Client: One aspartate stands out on this target, the THUMP domain of ribosomal RNA large subunit methyltransferase K/L from Photobacterium profundum: three tyrosines of the starting binder hydrogen-bond to it. The two chains are these.
Target: TAYRCCLWTRISSRIIQVLSEFTVRDDMDLYLGAAAINWTEYFSNATRIVVDFNGTNREIRNSQYGAMKVKDAIVDRFTKADLRRPNIDREQPDLRIHMRLSGEKGVLGLDM
Starting binder: SIYEFKERLMRYLKKKGYSKEEAEEYWNNLINSKIEEFLSKEYPSSEDYKNLYEFIDLGFRALDRYEELQ

Predicted structure:
């Protein structure tokens, strides 16, 4: 008679496509890092988006403010390309933009 | 120009306390790989040029705004 050993592992239900990792000491760093991504390559202006900003640091002390700066960079990329800006929809987004700030390290990506 | 943008960005980073080494890393993460990819292409597309210059213009605007608030 053979013994069976069953291992239970918790599998994350979230998959993040990391687009960029960059240093964030202040809101200018956050804006530039986010604006360096050509967002129009990843989704159209018909996509409803929301920015989920997780974490704070010494100078970016409010995650909602951080989310706004990332959103501004995304919107500016679309308008600079002569495109209508994507709509922001917290209730029923088509795509979640994931930003995680840990100290001075920012990780920005798509939450698929 | 890209060289003017880099010069202004480096001055900004120095004012914010980045070391020269940290500032060069910042540049490499931000734009240098795009520049190297662009220059290595035999036939860069119009979209490659557009992407680079659209970002640089946004970068200048951000630096201008930062300097106005000083």
């Amino acid at each position: 008679t053979a013994y069976r050993c069953c291992l239970w592992t918790r599998i994350s239900s979230r998959i993040i496509q990391v687009l960029s990792e960059f240093t964030v000491r202040d809101d200018m760093d956050l804006y530039l890092g986010a604006a360096a991504i050509n967002w129009t390559e990843y989704f159209s202006n018909a996509t409803r988006i929301v920015v989920d900003f997780n974490g704070t640091n010494r100078e970016i002390r409010n995650s909602q403010y951080g989310a706004m700066k990332v959103k501004d960079a995304i919107v500016d990329r679309f308008t600079k390309a002569d495109l209508r800006r994507p709509n922001i929809d917290r209730e029923q987004p088509d795509l979640r933009i994931h930003m995680r700030l840990s100290g001075e390290k920012g990780v920005l990506g798509l939450d698929m | 120009s890209i060289y003017e943008f880099k010069e202004r960005l480096m001055r900004y980073l120095k004012k914010k306390g980045y070391s020269k080494e940290e500032a060069e890393e910042y540049w490499n993460n931000l734009i240098n790989s795009k520049i190297e990819e662009f220059l290595s292409k035999e036939y860069p597309s119009s979209e490659d040029y557009k992407n680079l210059y659209e970002f640089i213009d946004l970068g200048f605007r951000a630096l201008d705004r930062y300097e106005e608030l000083q």
The aspartate is the target's D29, and the binder's Y12, Y18 and Y26 reach it. What should I keep in mind as we go through the mutations?

Consultant: That every structure here is modelled, and that whether a mutation strengthens, weakens or preserves binding is a computed judgment, not a measurement. The binder is a 70-residue minibinder, and the starting sequence is our first working design.

Client: Take Y18F/E54F. Y18, in a loop, packs on the target's T23 and R25 and hydrogen-bonds to D29. E54, on helix 3, packs on the target's K80 and A81.

Consultant: This variant is predicted to bind much worse, so the working design stays. The model finds no placement it trusts, so there are no new contacts to read. Phenylalanine lacks the hydroxyl that tyrosine can offer D29, which may contribute, but the two mutations can't be separated.

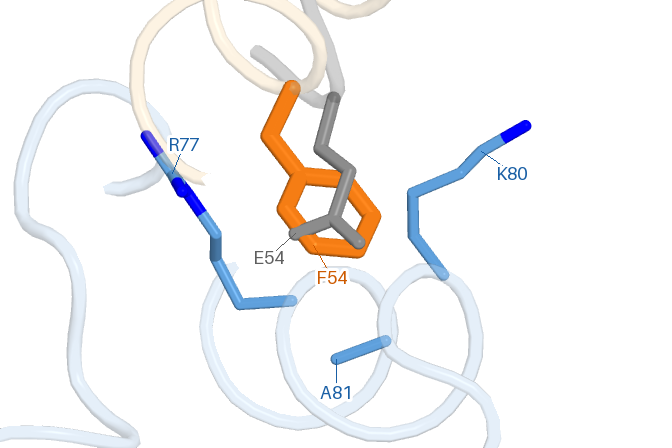
E54F laid onto the earlier design's pose, with the old side chain gray, the new one orange and the target's R77, K80 and A81 blue. Throughout, dashed lines are the polar contacts of just the one model drawn; the discussion ignores those that don't recur across predictions.

Client: Next, Y12R/R61Y. Y12, on helix 1, hydrogen-bonds to the target's D26 and D29 and packs on M28. R61, on helix 3, sits near K80, which carries the same charge.

Consultant: Computed binding holds about level, and the working design is kept. R12 forms a salt bridge with the target's D26 and still packs on M28, while Y61 packs on the target's Y31. Charge pairing probably makes up for the lost hydrogen bonds at position 12.

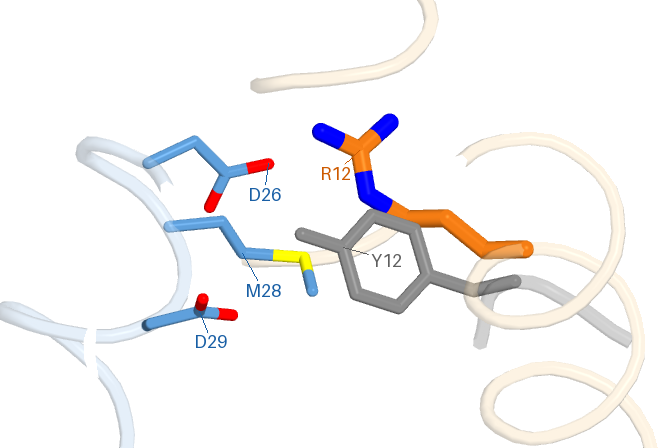
Y12R beside the target's D26, M28 and D29.

Client: Back to the loop with Y18P/E54L. The old residues touch T23, R25 and D29 on one side, K80 and A81 on the other.

Consultant: Predicted affinity falls sharply, and the variant is dropped. Again the model gives no reliable pose. Proline has no polar side chain to replace the tyrosine's bond to D29, a plausible part of the loss, though E54L is present too.

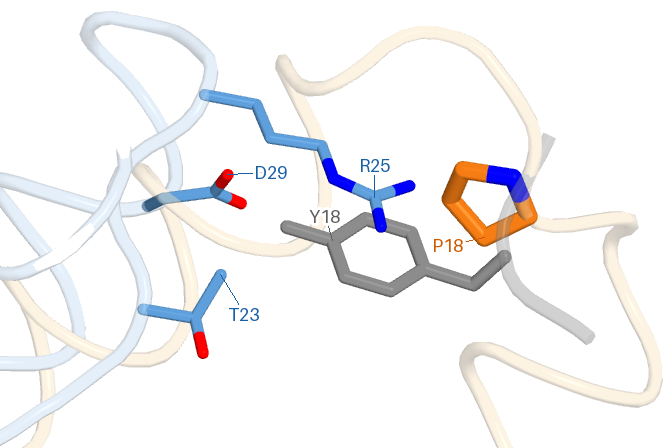
Y18P laid onto the earlier design's pose, near the target's T23, R25 and D29.

Client: What about L30R/K50R? L30, on helix 2, packs on the target's L32 and A36. K50, on helix 3, only grazes A81.

Consultant: It is strongly disfavored by the calculation, and we don't carry it forward. R30 does find a salt bridge with the target's D29, but it also lies close to the like-charged R25 and gives up the packing on L32 and A36. Elsewhere, K16 loses its salt bridge with D26, and Y18 its bond to D29. A charge probably suits this nonpolar patch poorly. R50 has no lasting contact.

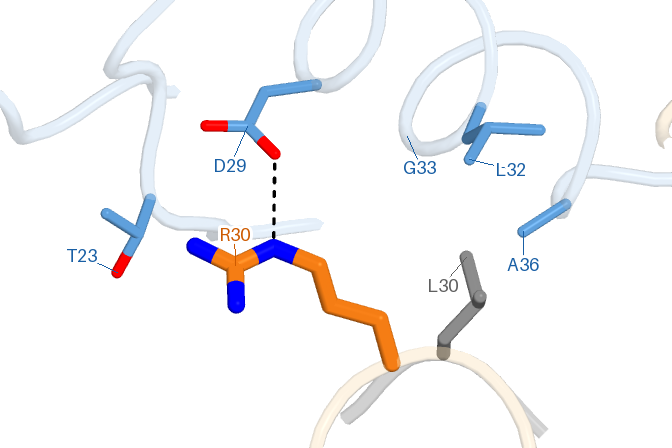
L30R near the target's T23, D29, L32, G33 and A36.

Client: And an aromatic there, in L30Y/A62P? A62, on helix 3, packs on the target's M28 and Y31.

Consultant: By the model, this variant is far less likely to bind, so the working design is unchanged. Y30 packs on the target's L32 and hydrogen-bonds to the backbone of D29 and G33, and P62 keeps its neighbors. Yet the whole pose shifts, and K16 loses its salt bridge with D26. Tyrosine's extra size may be hard to fit here, but A62P could equally be responsible.

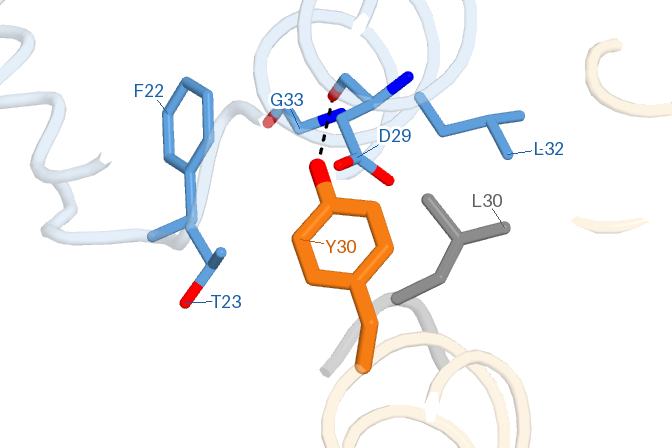
L30Y, with the old binder laid onto the new pose, near the target's F22, T23, D29, L32 and G33.

Client: Now Y18G/E54F, which strips the loop tyrosine to nothing and puts the phenylalanine back at 54. The contacts at stake are again T23, R25 and D29, plus K80 and A81.

Consultant: Computed binding goes down by a wide margin, and the variant is set aside. No pose is dependable. Glycine has no side chain with which to pack or hydrogen-bond, which probably hurts, though E54F clouds the reading.

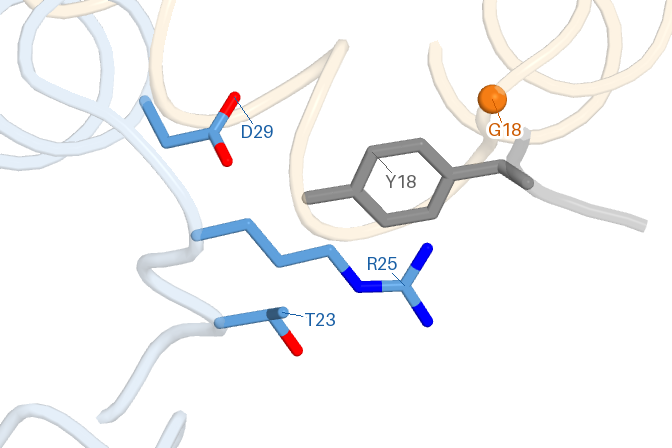
Y18G laid onto the earlier design's pose, near the target's T23, R25 and D29.

Client: Consider three mutations on helix 3: K50R/F55E/L58H. K50 grazes the target's A81, F55 packs on A35 and A36, and L58 packs on D76, R77 and K80.

Consultant: The variant is predicted to bind much worse, and the working design stands. The model can't place it with confidence. Glutamate puts a charge where F55 meets two alanines, a likely mismatch, but the share of each mutation is unknown.

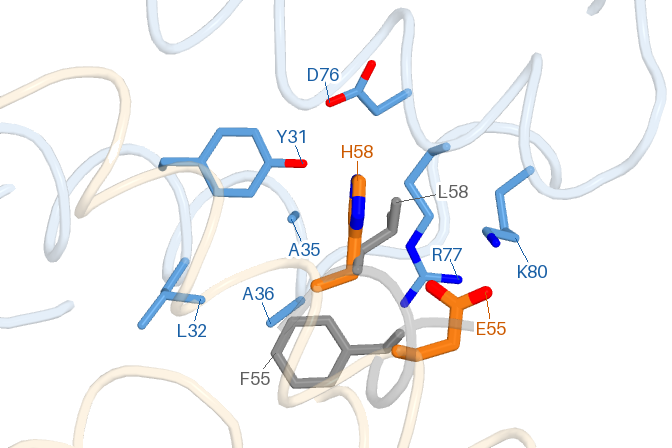
L58H and F55E laid onto the earlier design's pose, near the target's Y31, L32, A35, A36, D76, R77 and K80.

Client: Then K16F/K34G/E54Q. K16, on helix 1, packs on the target's D26 and forms a salt bridge with it. K34, on helix 2, barely reaches A36, and E54 packs on K80 and A81.

Consultant: Predicted affinity drops heavily, so nothing is carried forward. There is no trustworthy pose to inspect. Phenylalanine can't pair with an acidic D26 as lysine does, which may explain part of it.

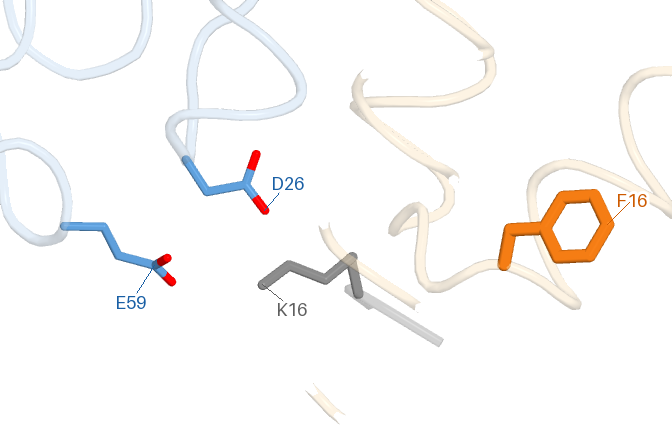
K16F laid onto the earlier design's pose, near the target's D26 and E59.

Client: Suppose the charge is reversed, in K16E/L58V? K16 pairs with the target's D26, and L58 packs on D76, R77 and K80.

Consultant: That is heavily disfavored by the calculation, and the working design remains. Once more the pose is unreliable. E16 would set negative against negative at D26, a probable cause, while L58V trims a packing side chain at the same time.

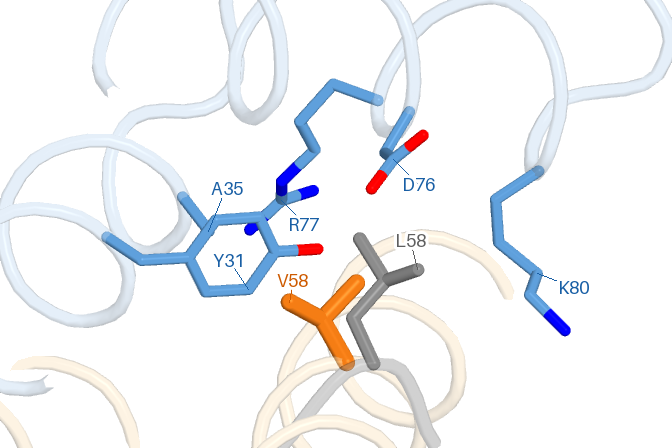
L58V laid onto the earlier design's pose, near the target's Y31, A35, D76, R77 and K80.

Client: How does K34Y/E54A do? K34 barely reaches the target's A36, and E54 packs on K80 and A81.

Consultant: This one is predicted to bind better, and it becomes the working design. Y34 hydrogen-bonds to the backbone of the target's A36 and to R77, while A54 still packs on K80. N51 trades its side-chain bond to R77 for one from its backbone, and loses its packing on N38. Tyrosine's mix of aromatic and polar character probably suits this spot, though E54A may share the credit.

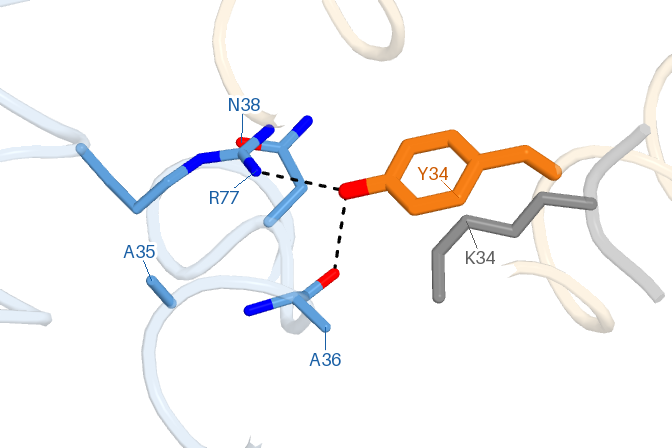
K34Y near the target's A35, A36, N38 and R77.

Client: On that new background, Y12I/Y26F/N29Q. Y12 hydrogen-bonds to the target's D26 and D29 and packs on M28. Y26, on helix 2, hydrogen-bonds to and packs on D29. N29, also on helix 2, hydrogen-bonds to the backbone of E21.

Consultant: By the model, it is more likely to bind, and it replaces the working design. I12 keeps the packing on M28. F26 packs on the target's T23, D29 and L32. Q29 packs on F22 and hydrogen-bonds to T23, both side chain and backbone, and K16 now also pairs with D29. Added nonpolar contact may outweigh the lost tyrosine bonds, but the three mutations arrive together.

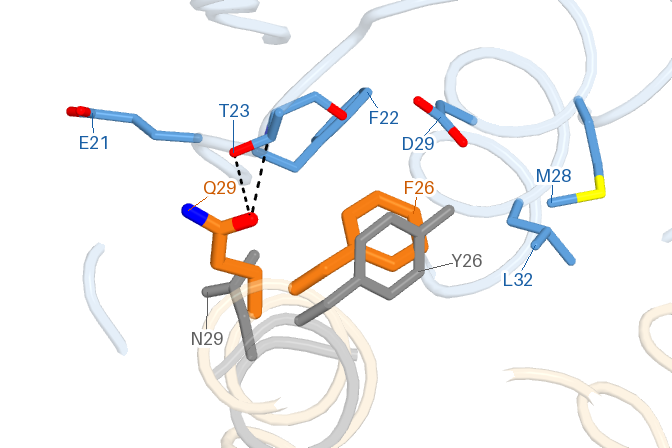
Y26F and N29Q near the target's E21, F22, T23, M28, D29 and L32.

Client: Try L30D/S33W/Y34Q. L30 packs on the target's L32 and A36, S33 barely meets R4, and Y34 packs on A36 and bonds to its backbone and to R77.

Consultant: Computed binding falls a long way, and the variant is rejected. The model offers no firm pose. An aspartate at 30 puts a charge against nonpolar neighbors, a likely problem, with the other two mutations adding doubt.

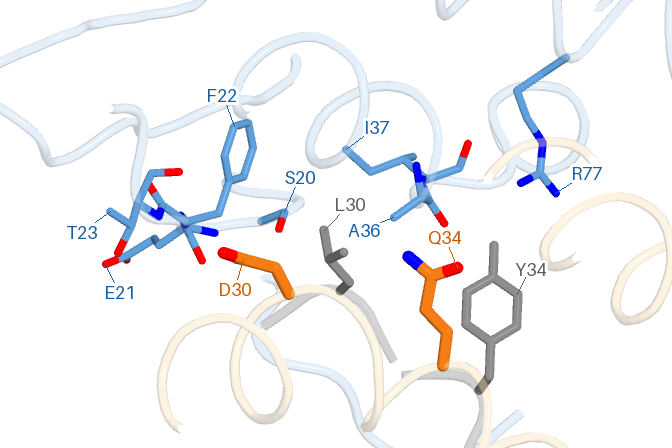
Y34Q and L30D laid onto the earlier design's pose, near the target's S20, E21, F22, T23, A36, I37 and R77.

Client: Away from the main contacts, there is F5M/E36P/E37F. F5 lightly touches the target's L32, E37 lightly touches R4, and E36 touches nothing steadily.

Consultant: It is predicted to bind far worse, and the working design stays put. With such faint contacts, the interface doesn't explain the result. Proline tends to disrupt helices, and E36 lies in one, so the binder's own fold may suffer.

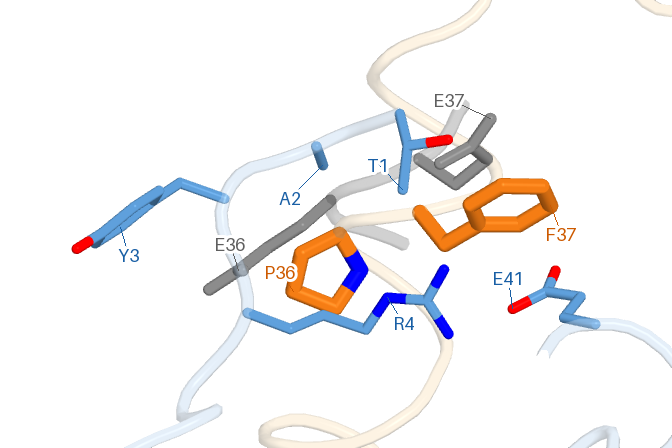
E37F and E36P laid onto the earlier design's pose, near the target's T1, A2, Y3, R4 and E41.

Client: And E36W/K41E/D57P? E36 and K41 have no steady contact. D57, on helix 3, packs on the target's K80 and forms a salt bridge with it.

Consultant: Predicted affinity falls, less drastically this time, and we keep the working design. P57 still packs on K80 but can't pair with its charge, a likely cost. Y34 also loses its bonds to A36 and R77, despite a new bond from N51 to R77. W36 and E41 touch nothing steadily.

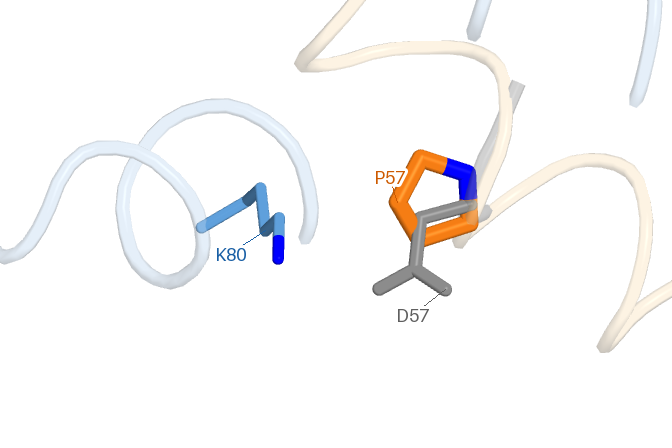
D57P beside the target's K80.

Client: Does F26Y/S33N change the picture? F26 packs on the target's T23, D29 and L32, and S33 barely meets R4.

Consultant: The variant is disfavored by the calculation, and it isn't adopted. Y26 regains a hydrogen bond to D29 but no longer packs on T23, and N33 has no steady contact. The nonpolar ring seems the better match here, though S33N leaves some doubt.

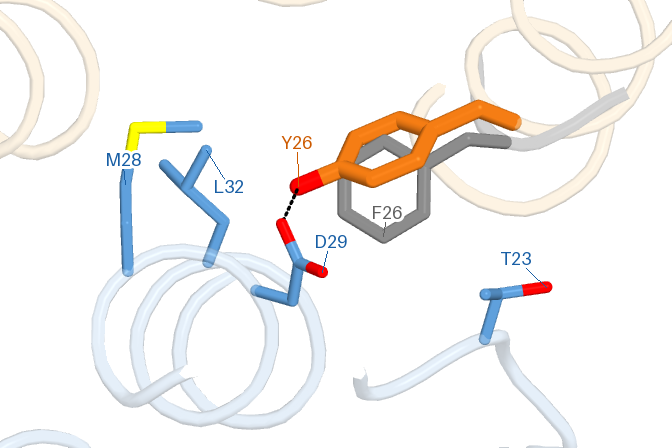
F26Y near the target's T23, M28, D29 and L32.

Client: E22I/F55V next. E22, on helix 2, forms a salt bridge with the target's R25, and F55 packs on A35 and A36.

Consultant: By the model, it is much less likely to bind, so the working design holds. No pose earns confidence. Isoleucine can't answer the charge on R25, which may matter, as may the smaller side chain at 55.

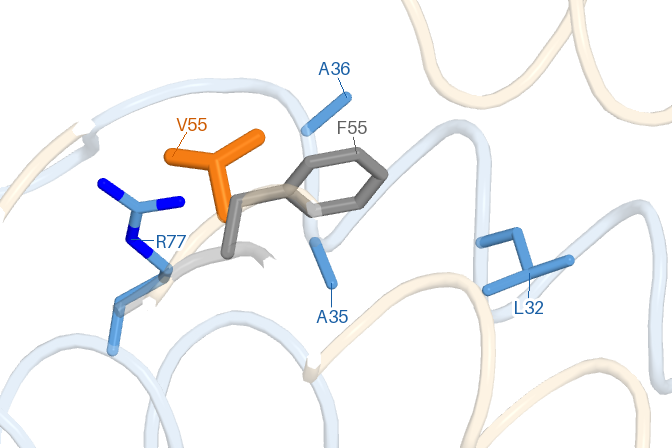
F55V laid onto the earlier design's pose, near the target's L32, A35, A36 and R77.

Client: And L13R/E37L? L13, on helix 1, just brushes the target's M28 and D29, and E37 just brushes R4.

Consultant: Computed binding goes down steeply, and the variant is discarded. The pose is uncertain, and the slight contacts being replaced don't account for so large a fall.

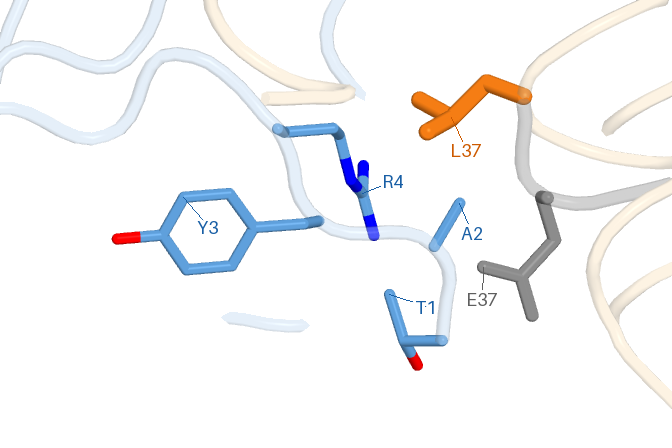
E37L laid onto the earlier design's pose, near the target's T1, A2, Y3 and R4.

Client: So where does the working design end up?

Consultant: With Y12I, Y26F, N29Q, K34Y and E54A, the best of the series and predicted to bind far better than the start.
Final binder: SIYEFKERLMRILKKKGYSKEEAEEFWNQLINSYIEEFLSKEYPSSEDYKNLYAFIDLGFRALDRYEELQ

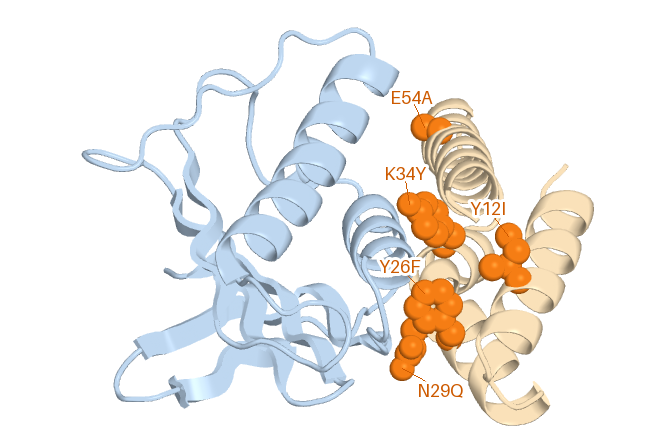
The whole final complex, target pale blue and binder pale orange, with the side chains that differ from the start as orange spheres.

Client: What, then, does this target want from a binder?

Consultant: The predictions favor matching charge at the rim. That means a positive K16 facing the target's D26 and D29, and negative E22 and D57 facing R25 and K80. Every variant that removes one of these charges scores worse, though always alongside other mutations.

Between those charges, they favor nonpolar side chains: L30 against L32 and A36, F55 against A35 and A36, and L58 against D76 and R77. Avoid charges at 30 and 55, and be wary of trimming 55 or 58. At 26, phenylalanine looks better than tyrosine in both directions tested, each time with company.

Polar groups still earn a place. Keep Y18, since F, P and G all accompany large losses, though E54 changes each time too. Y34 and Q29 add hydrogen bonds in variants predicted to improve. Position 54 accepts a small alanine beside K80, whereas F, L and Q appear only in failing combinations. Position 12 is more forgiving: arginine holds level, and isoleucine belongs to the best design. Finally, be cautious even where contact is faint, as at 13, 36 and 37, because changes there also coincide with predicted losses.